The starting design was a 93-residue minibinder modelled against a putative Fis-like DNA-binding protein from Gammaproteobacteria, with its first helix lying along the target's helices and its second touching them at one edge. All structures and binding outcomes described here were predicted by computation, and none was measured.

Target sequence: MKAQPASNGASLNQVVREVVRQYLDDMGSTPPDNLHAFILGEIERPLIATVLEHVGGNQSRAARILGITRATLRNRIQRYDLSG

Starting binder: SEEEEKAEREFLLAVKLMLSGILMLPRVYNKAAAKKWEDEELRKEVEKKIKKLSKASSELAEAVISGKADIEEVEEMYEEVKEKGEEILEMIA

Computed backbone of the complex, before any changes:
Amino acid sequence: MKAQPASNGASLNQVVREVVRQYLDDMGSTPPDNLHAFILGEIERPLIATVLEHVGGNQSRAARILGITRATLRNRIQRYDLSG
Amino acid sequence: SEEEEKAEREFLLAVKLMLSGILMLPRVYNKAAAKKWEDEELRKEVEKKIKKLSKASSELAEAVISGKADIEEVEEMYEEVKEKGEEILEMIA
């Protein structure tokens, strides 16, 4: 994140909870499905892309920065179509 | 300070709008998947609009995460995501 929330992080926590609660309420009788994948996909895609740009495409270094294995990173690059 | 409080409020609003935009996609997608489609041309049109919603949602998320958009731009991008999502929800209803 470019800016830090104030205090102990309670305000950011409250925003996340409020938004997710609203989503679950909006689903009504429609079962929620794949929520984790949708949220992670939208956030993880720009995260990984930015780290790859930072290291000039070096996947070993990107994986270390991201704290994931190189195999996992390669899977995400393919999943998100980030090959370059 | 007043400047710091304003920046915090704008940050929290940007995060809220980004997350709300991100969550419009699974809301629309899962409701479309649950629908019993009898009009194939309508289903295909909805699928096209879902792809455009996905792109708009991703662009909003990128704008917030990169920090390149000011709060007014974020609000405009969110309104676009919201309008696209609501249109699809009406088509599915």

On the binder's first helix, L12, V15, L19, I22 and L23 met a largely hydrophobic strip that included target L12, V15, V16, V19, V20 and I39. Binder L25, P26 and Y29 gathered around target F38, while K16 and R27 formed salt bridges with target E18 and D26. Each step altered the baseline, the best binder up to that point.

Predicted affinity after L25→I/R27→E/I65→K was essentially unchanged, and the baseline stood. Binder E27 gave up the salt bridge to target D26, now a nearby like charge, but still touched target Y23 and M27. I25 stayed on target F38, and K65 exchanged target P46 for a salt bridge with E42. The pose shifted, and gains may have offset losses.

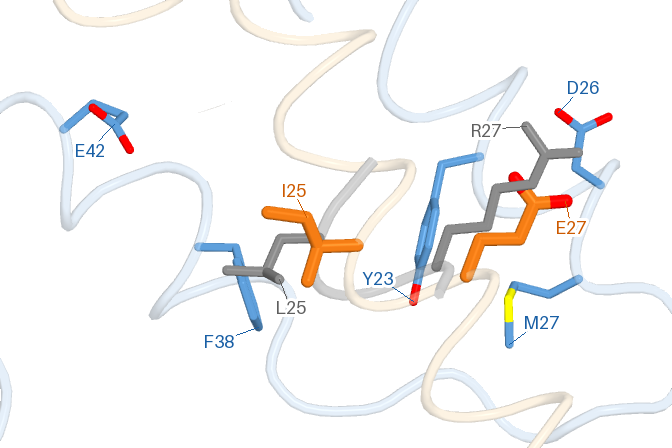
R27→E and L25→I near target Y23, D26, M27 and F38, with old side chains gray, new ones orange and target residues blue. Here and below, any dashes link polar atoms that lie close in one sampled model; the text counts only contacts that most of the models share.

Carrying I22→P/L25→K/E62→L, the binder was predicted to bind far worse, and the changes were dropped. No reliable arrangement of the complex emerged. Binder I22 had rested on target I39 and E42, and a helix-disrupting proline there was a plausible cause, though it was not tested alone.

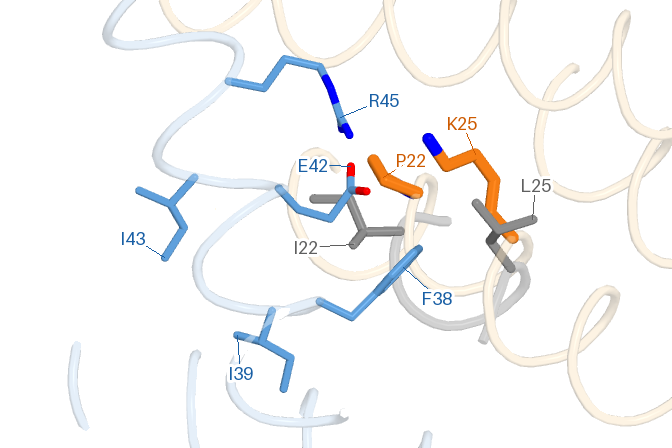
I22→P and L25→K near target F38, I39 and E42.

Introduced into the baseline, L12→R preserved predicted binding and was not adopted. The arginine left target L12 and V15 but kept S11 and hydrogen-bonded to the backbone of A10, suggesting that this end of the interface accepted polar contacts in place of hydrophobic ones.

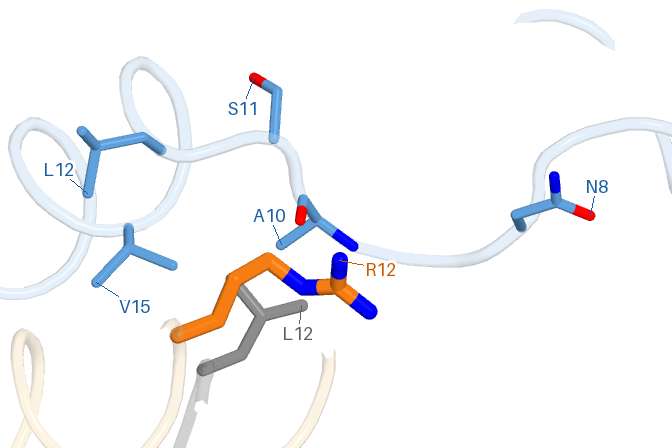
L12→R beside target A10, S11, L12 and V15.

The Y29→K change seemed to help predicted binding and became the baseline. The tyrosine had lain against target F38, whereas the lysine found no stable partner. Elsewhere, binder N30 moved from target D33 to M27, and binder K68 paired with target E53. Removing the ring may have let the binder settle differently, but the local contacts did not explain the gain.

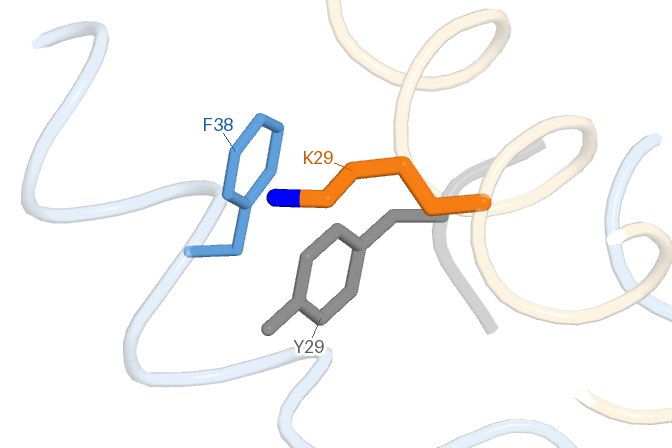
Y29→K beside target F38.

Computed affinity after R9→Y stayed about level, so R9 remained. Neither side chain made lasting contact with the target.

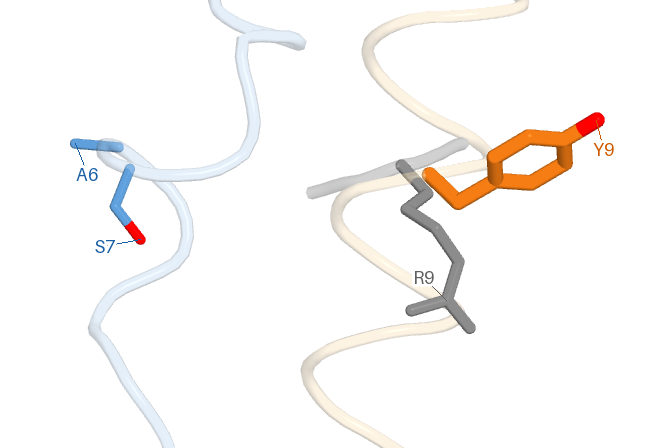
R9→Y near target A6 and S7.

With L13→I/L25→N/I65→L, the binder was expected to bind worse and was set aside. Position 13 stayed off the interface, and N25 still touched target F38. However, L65 lost target P46, as did binder E62, and the bridge from binder K68 to target E53 disappeared. A looser second helix may have contributed.

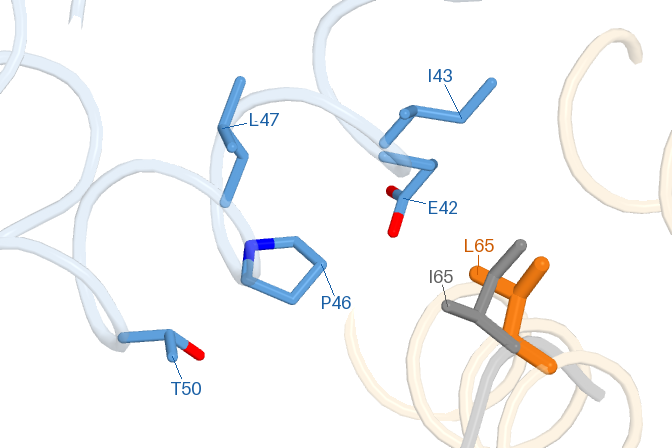
I65→L near target E42, P46 and T50.

Engineered into the baseline, L12→H/R27→K/K68→H left modelled binding much as it was, and none was kept. Binder H12 reached the backbone of target A10, as arginine had, and K27 retained target Y23, M27 and the D26 salt bridge. H68 only grazed target E53, so that bridge appeared dispensable.

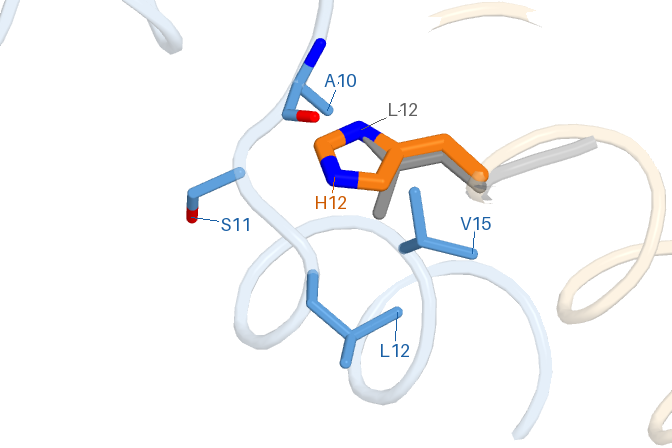
L12→H beside target A10, S11, L12 and V15.

The V15→I/K16→R/L23→M/E62→Y combination appeared to help predicted binding and was carried forward. Binder I15 and R16 kept their predecessors' partners, while M23 traded target V19 for L35. Y62 stayed against target P46 and added a hydrogen bond to E53. A ring suits a proline surface, and the change removed an acid from an acidic neighbourhood, but its share of the gain was not isolated.

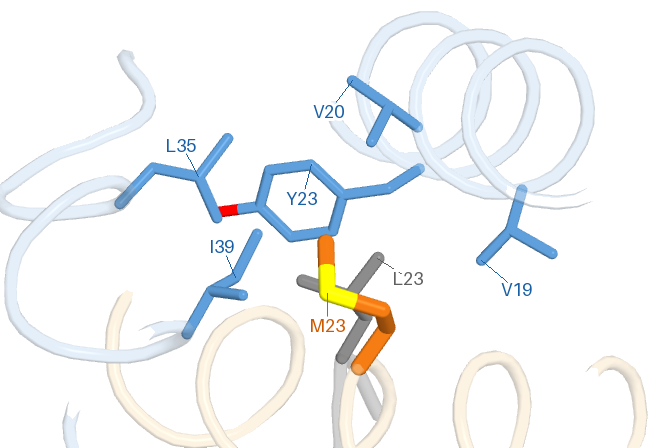
L23→M among target V19, V20, Y23, L35 and I39.

Predicted affinity after R27→H was reduced, and the arginine stayed. Histidine touched target Y23 and D26 but lost both M27 and the salt bridge. Since glutamate and lysine had each reached target M27 in tolerated combinations, length and flexibility probably mattered more here than charge.

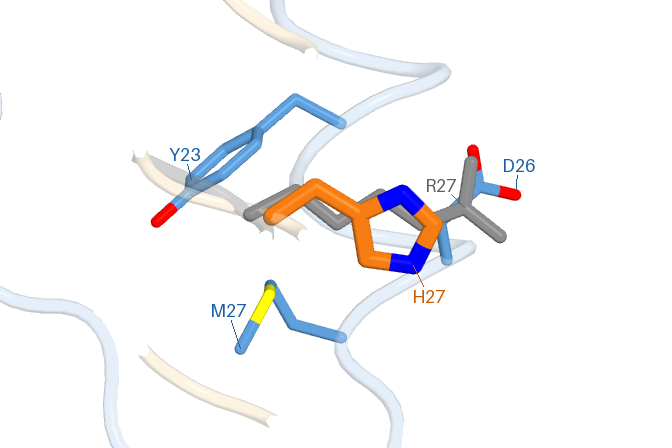
R27→H beside target Y23, D26 and M27.

Carrying R16→K/M23→L/P26→L, the binder was predicted to bind far better and became the baseline. Positions 16 and 23 returned to their starting residues, with L23 regaining target V19 and V20. Binder L26 kept the proline's partners, target Y23 and F38, and added L35, while binder I22 and K29 now also met F38. Leucine plausibly filled this hydrophobic patch and regularized the helix, although the reversions may have contributed.

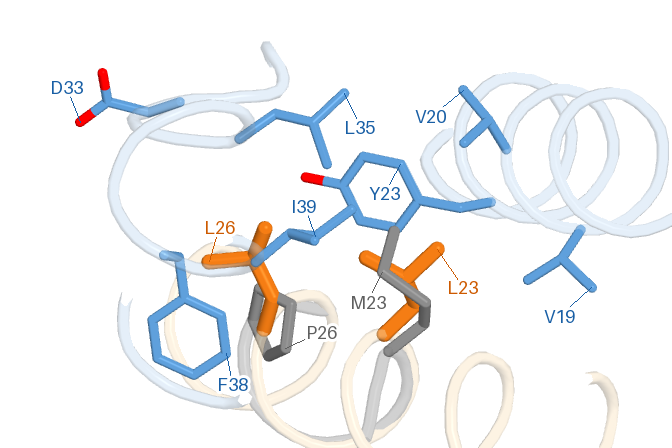
M23→L and P26→L among target V19, V20, Y23, L35 and F38.

Introduced together, L19→V/K29→Y/N30→H/Y62→A greatly loosened predicted binding and were rejected. The shorter V19 lost target V16, and A62 lost target E53 and nearly all contact with P46. H30 replaced hydrogen bonds to target Y23 and the D33 backbone with one to the T30 backbone, while Y29 remained on target F38. The damage may have been spread along the interface.

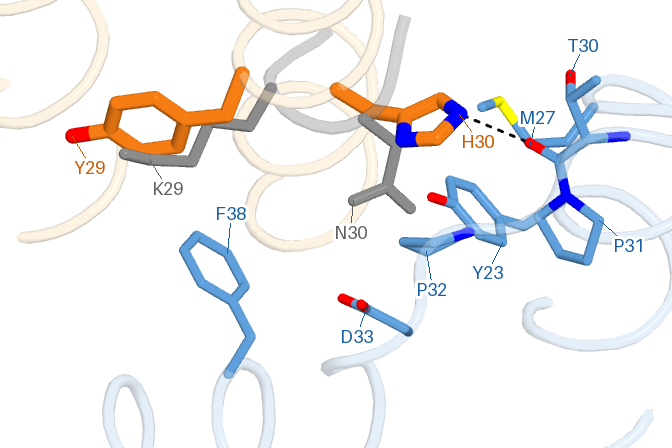
N30→H and K29→Y near target Y23, M27, T30, D33 and F38.

The R9→E change seemed to do nothing to predicted binding and was not retained. Even with its charge reversed, this binder position had no steady partner.

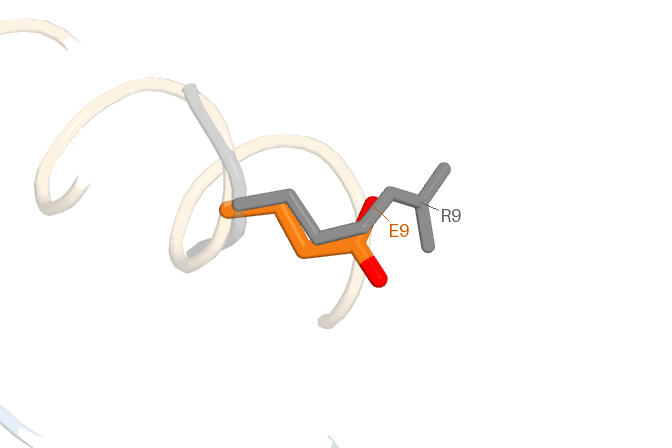
R9→E, with no target residue close enough to be drawn.

Modelled affinity after I15→L/L19→M/I22→L/L26→V fell sharply, leaving the baseline in place. Binder L15 drew back from target L12, M19 lost target V16, L22 lost target F38, and V26 no longer reached target L35. Every replacement was hydrophobic, which suggested that this surface selected for shape as well.

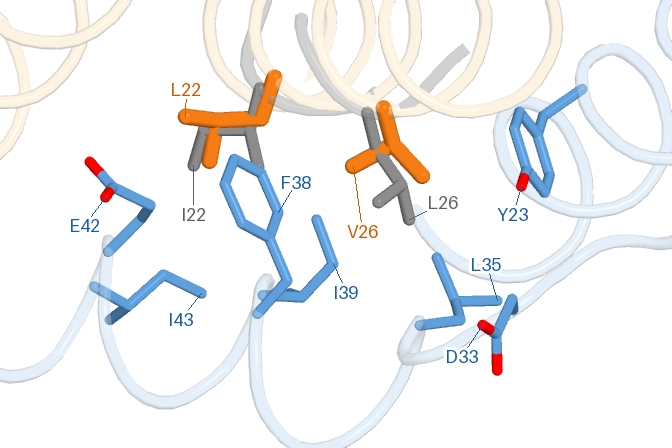
L26→V and I22→L near target Y23, L35, F38 and I39.

With L19→F/L25→R/A61→M, the binder was expected to bind far worse and was discarded. Binder F19 added target I43, M61 met target E42, and R25 formed a salt bridge with that glutamate while approaching the like-charged target R45. Yet binder I15 lost target L12, and binder I22 lost target I39. The added bulk may have pried apart existing packing.

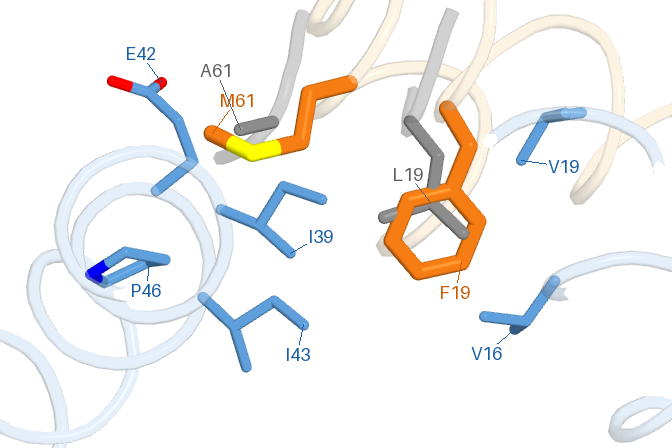
L19→F and A61→M near target V16, V19, E42 and I43.

Engineered into the baseline, E8→Y/L12→K/K29→F/K68→E loosened predicted binding and went no further. Binder Y8 remained peripheral, K12 bonded to the backbone of target A10, and F29 lay on target F38. E68 turned the bridge with target E53 into a like-charge pairing, and binder K16 lost its bridge to target E18. These electrostatic costs, or the return of a ring at 29, could have been responsible.

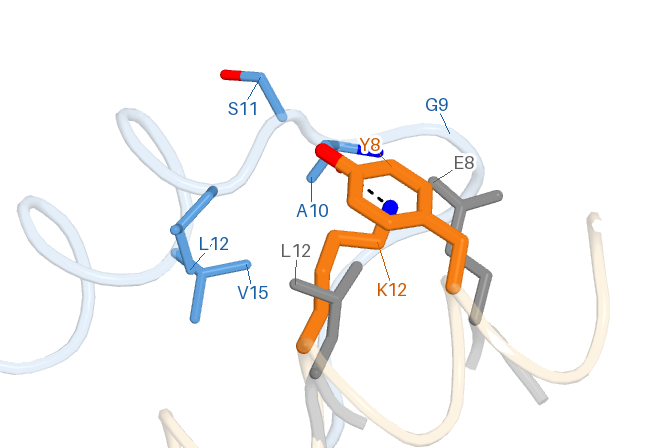
L12→K and E8→Y near target A10, S11, L12 and V15.

The I22→L/L26→I/R27→G/K31→R combination seemed to hurt predicted binding badly and was not kept. Binder I26 preserved the leucine's partners, but L22 again lost target F38, and R31 exchanged a hydrogen bond with target T30 for one with the D26 backbone. G27 surrendered the salt bridge and almost all packing on target Y23 and M27, and glycine may also have weakened the helix.

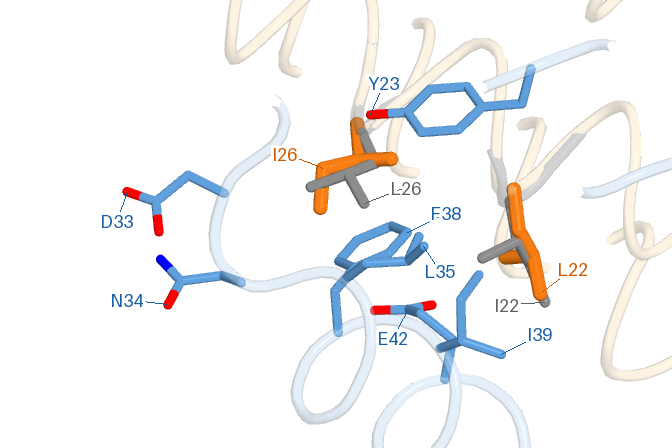
L26→I and I22→L near target Y23, L35, F38 and I39.

Predicted affinity after K29→D was about the same, and the lysine stayed. Aspartate scarcely reached target F38, implying that the earlier benefit at 29 came from removing tyrosine more than from adding positive charge.

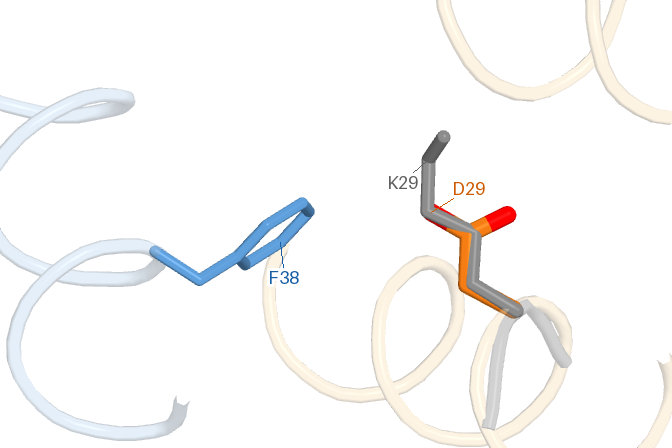
K29→D beside target F38.

The best design overall carried V15→I/P26→L/Y29→K/E62→Y. It had a confidently modelled interface and was predicted to bind far better than the starting design.

Final binder: SEEEEKAEREFLLAIKLMLSGILMLLRVKNKAAAKKWEDEELRKEVEKKIKKLSKASSELAYAVISGKADIEEVEEMYEEVKEKGEEILEMIA

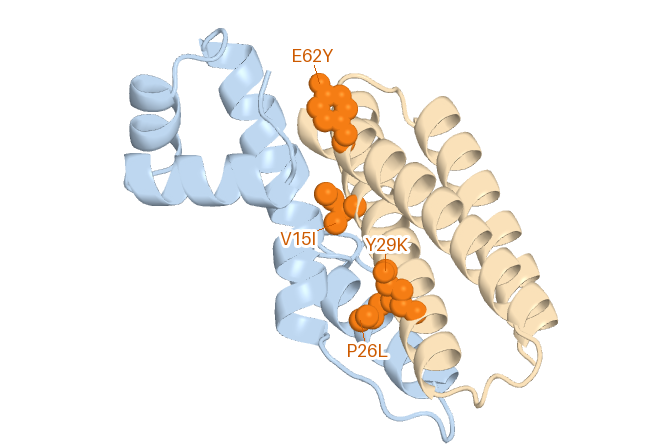
The whole final complex, with the target pale blue, the binder pale orange and side chains that differ from the start as orange spheres.

Taken together, the predictions favored a closely fitted aliphatic face on the binder's first helix: I15 against target L12, L19 against target V16 and V19, I22 against target F38 and I39, and L23 and L26 on either side of target Y23. They also favored a long, flexible side chain at binder position 27, reaching target Y23 and M27, and a polar, non-aromatic one at 29. Around this core, the preferred design paired binder K16 with target E18, used binder N30 and K31 for hydrogen bonds, and placed binder Y62 and I65 on target P46, although these were not tested singly. Binder positions 9 and 12 were permissive. The predictions argued against histidine at 27 and, less specifically because the changes came in groups, against proline or glycine within the contact helix, reshaping L19, I22 or L26, and an acid facing target E53.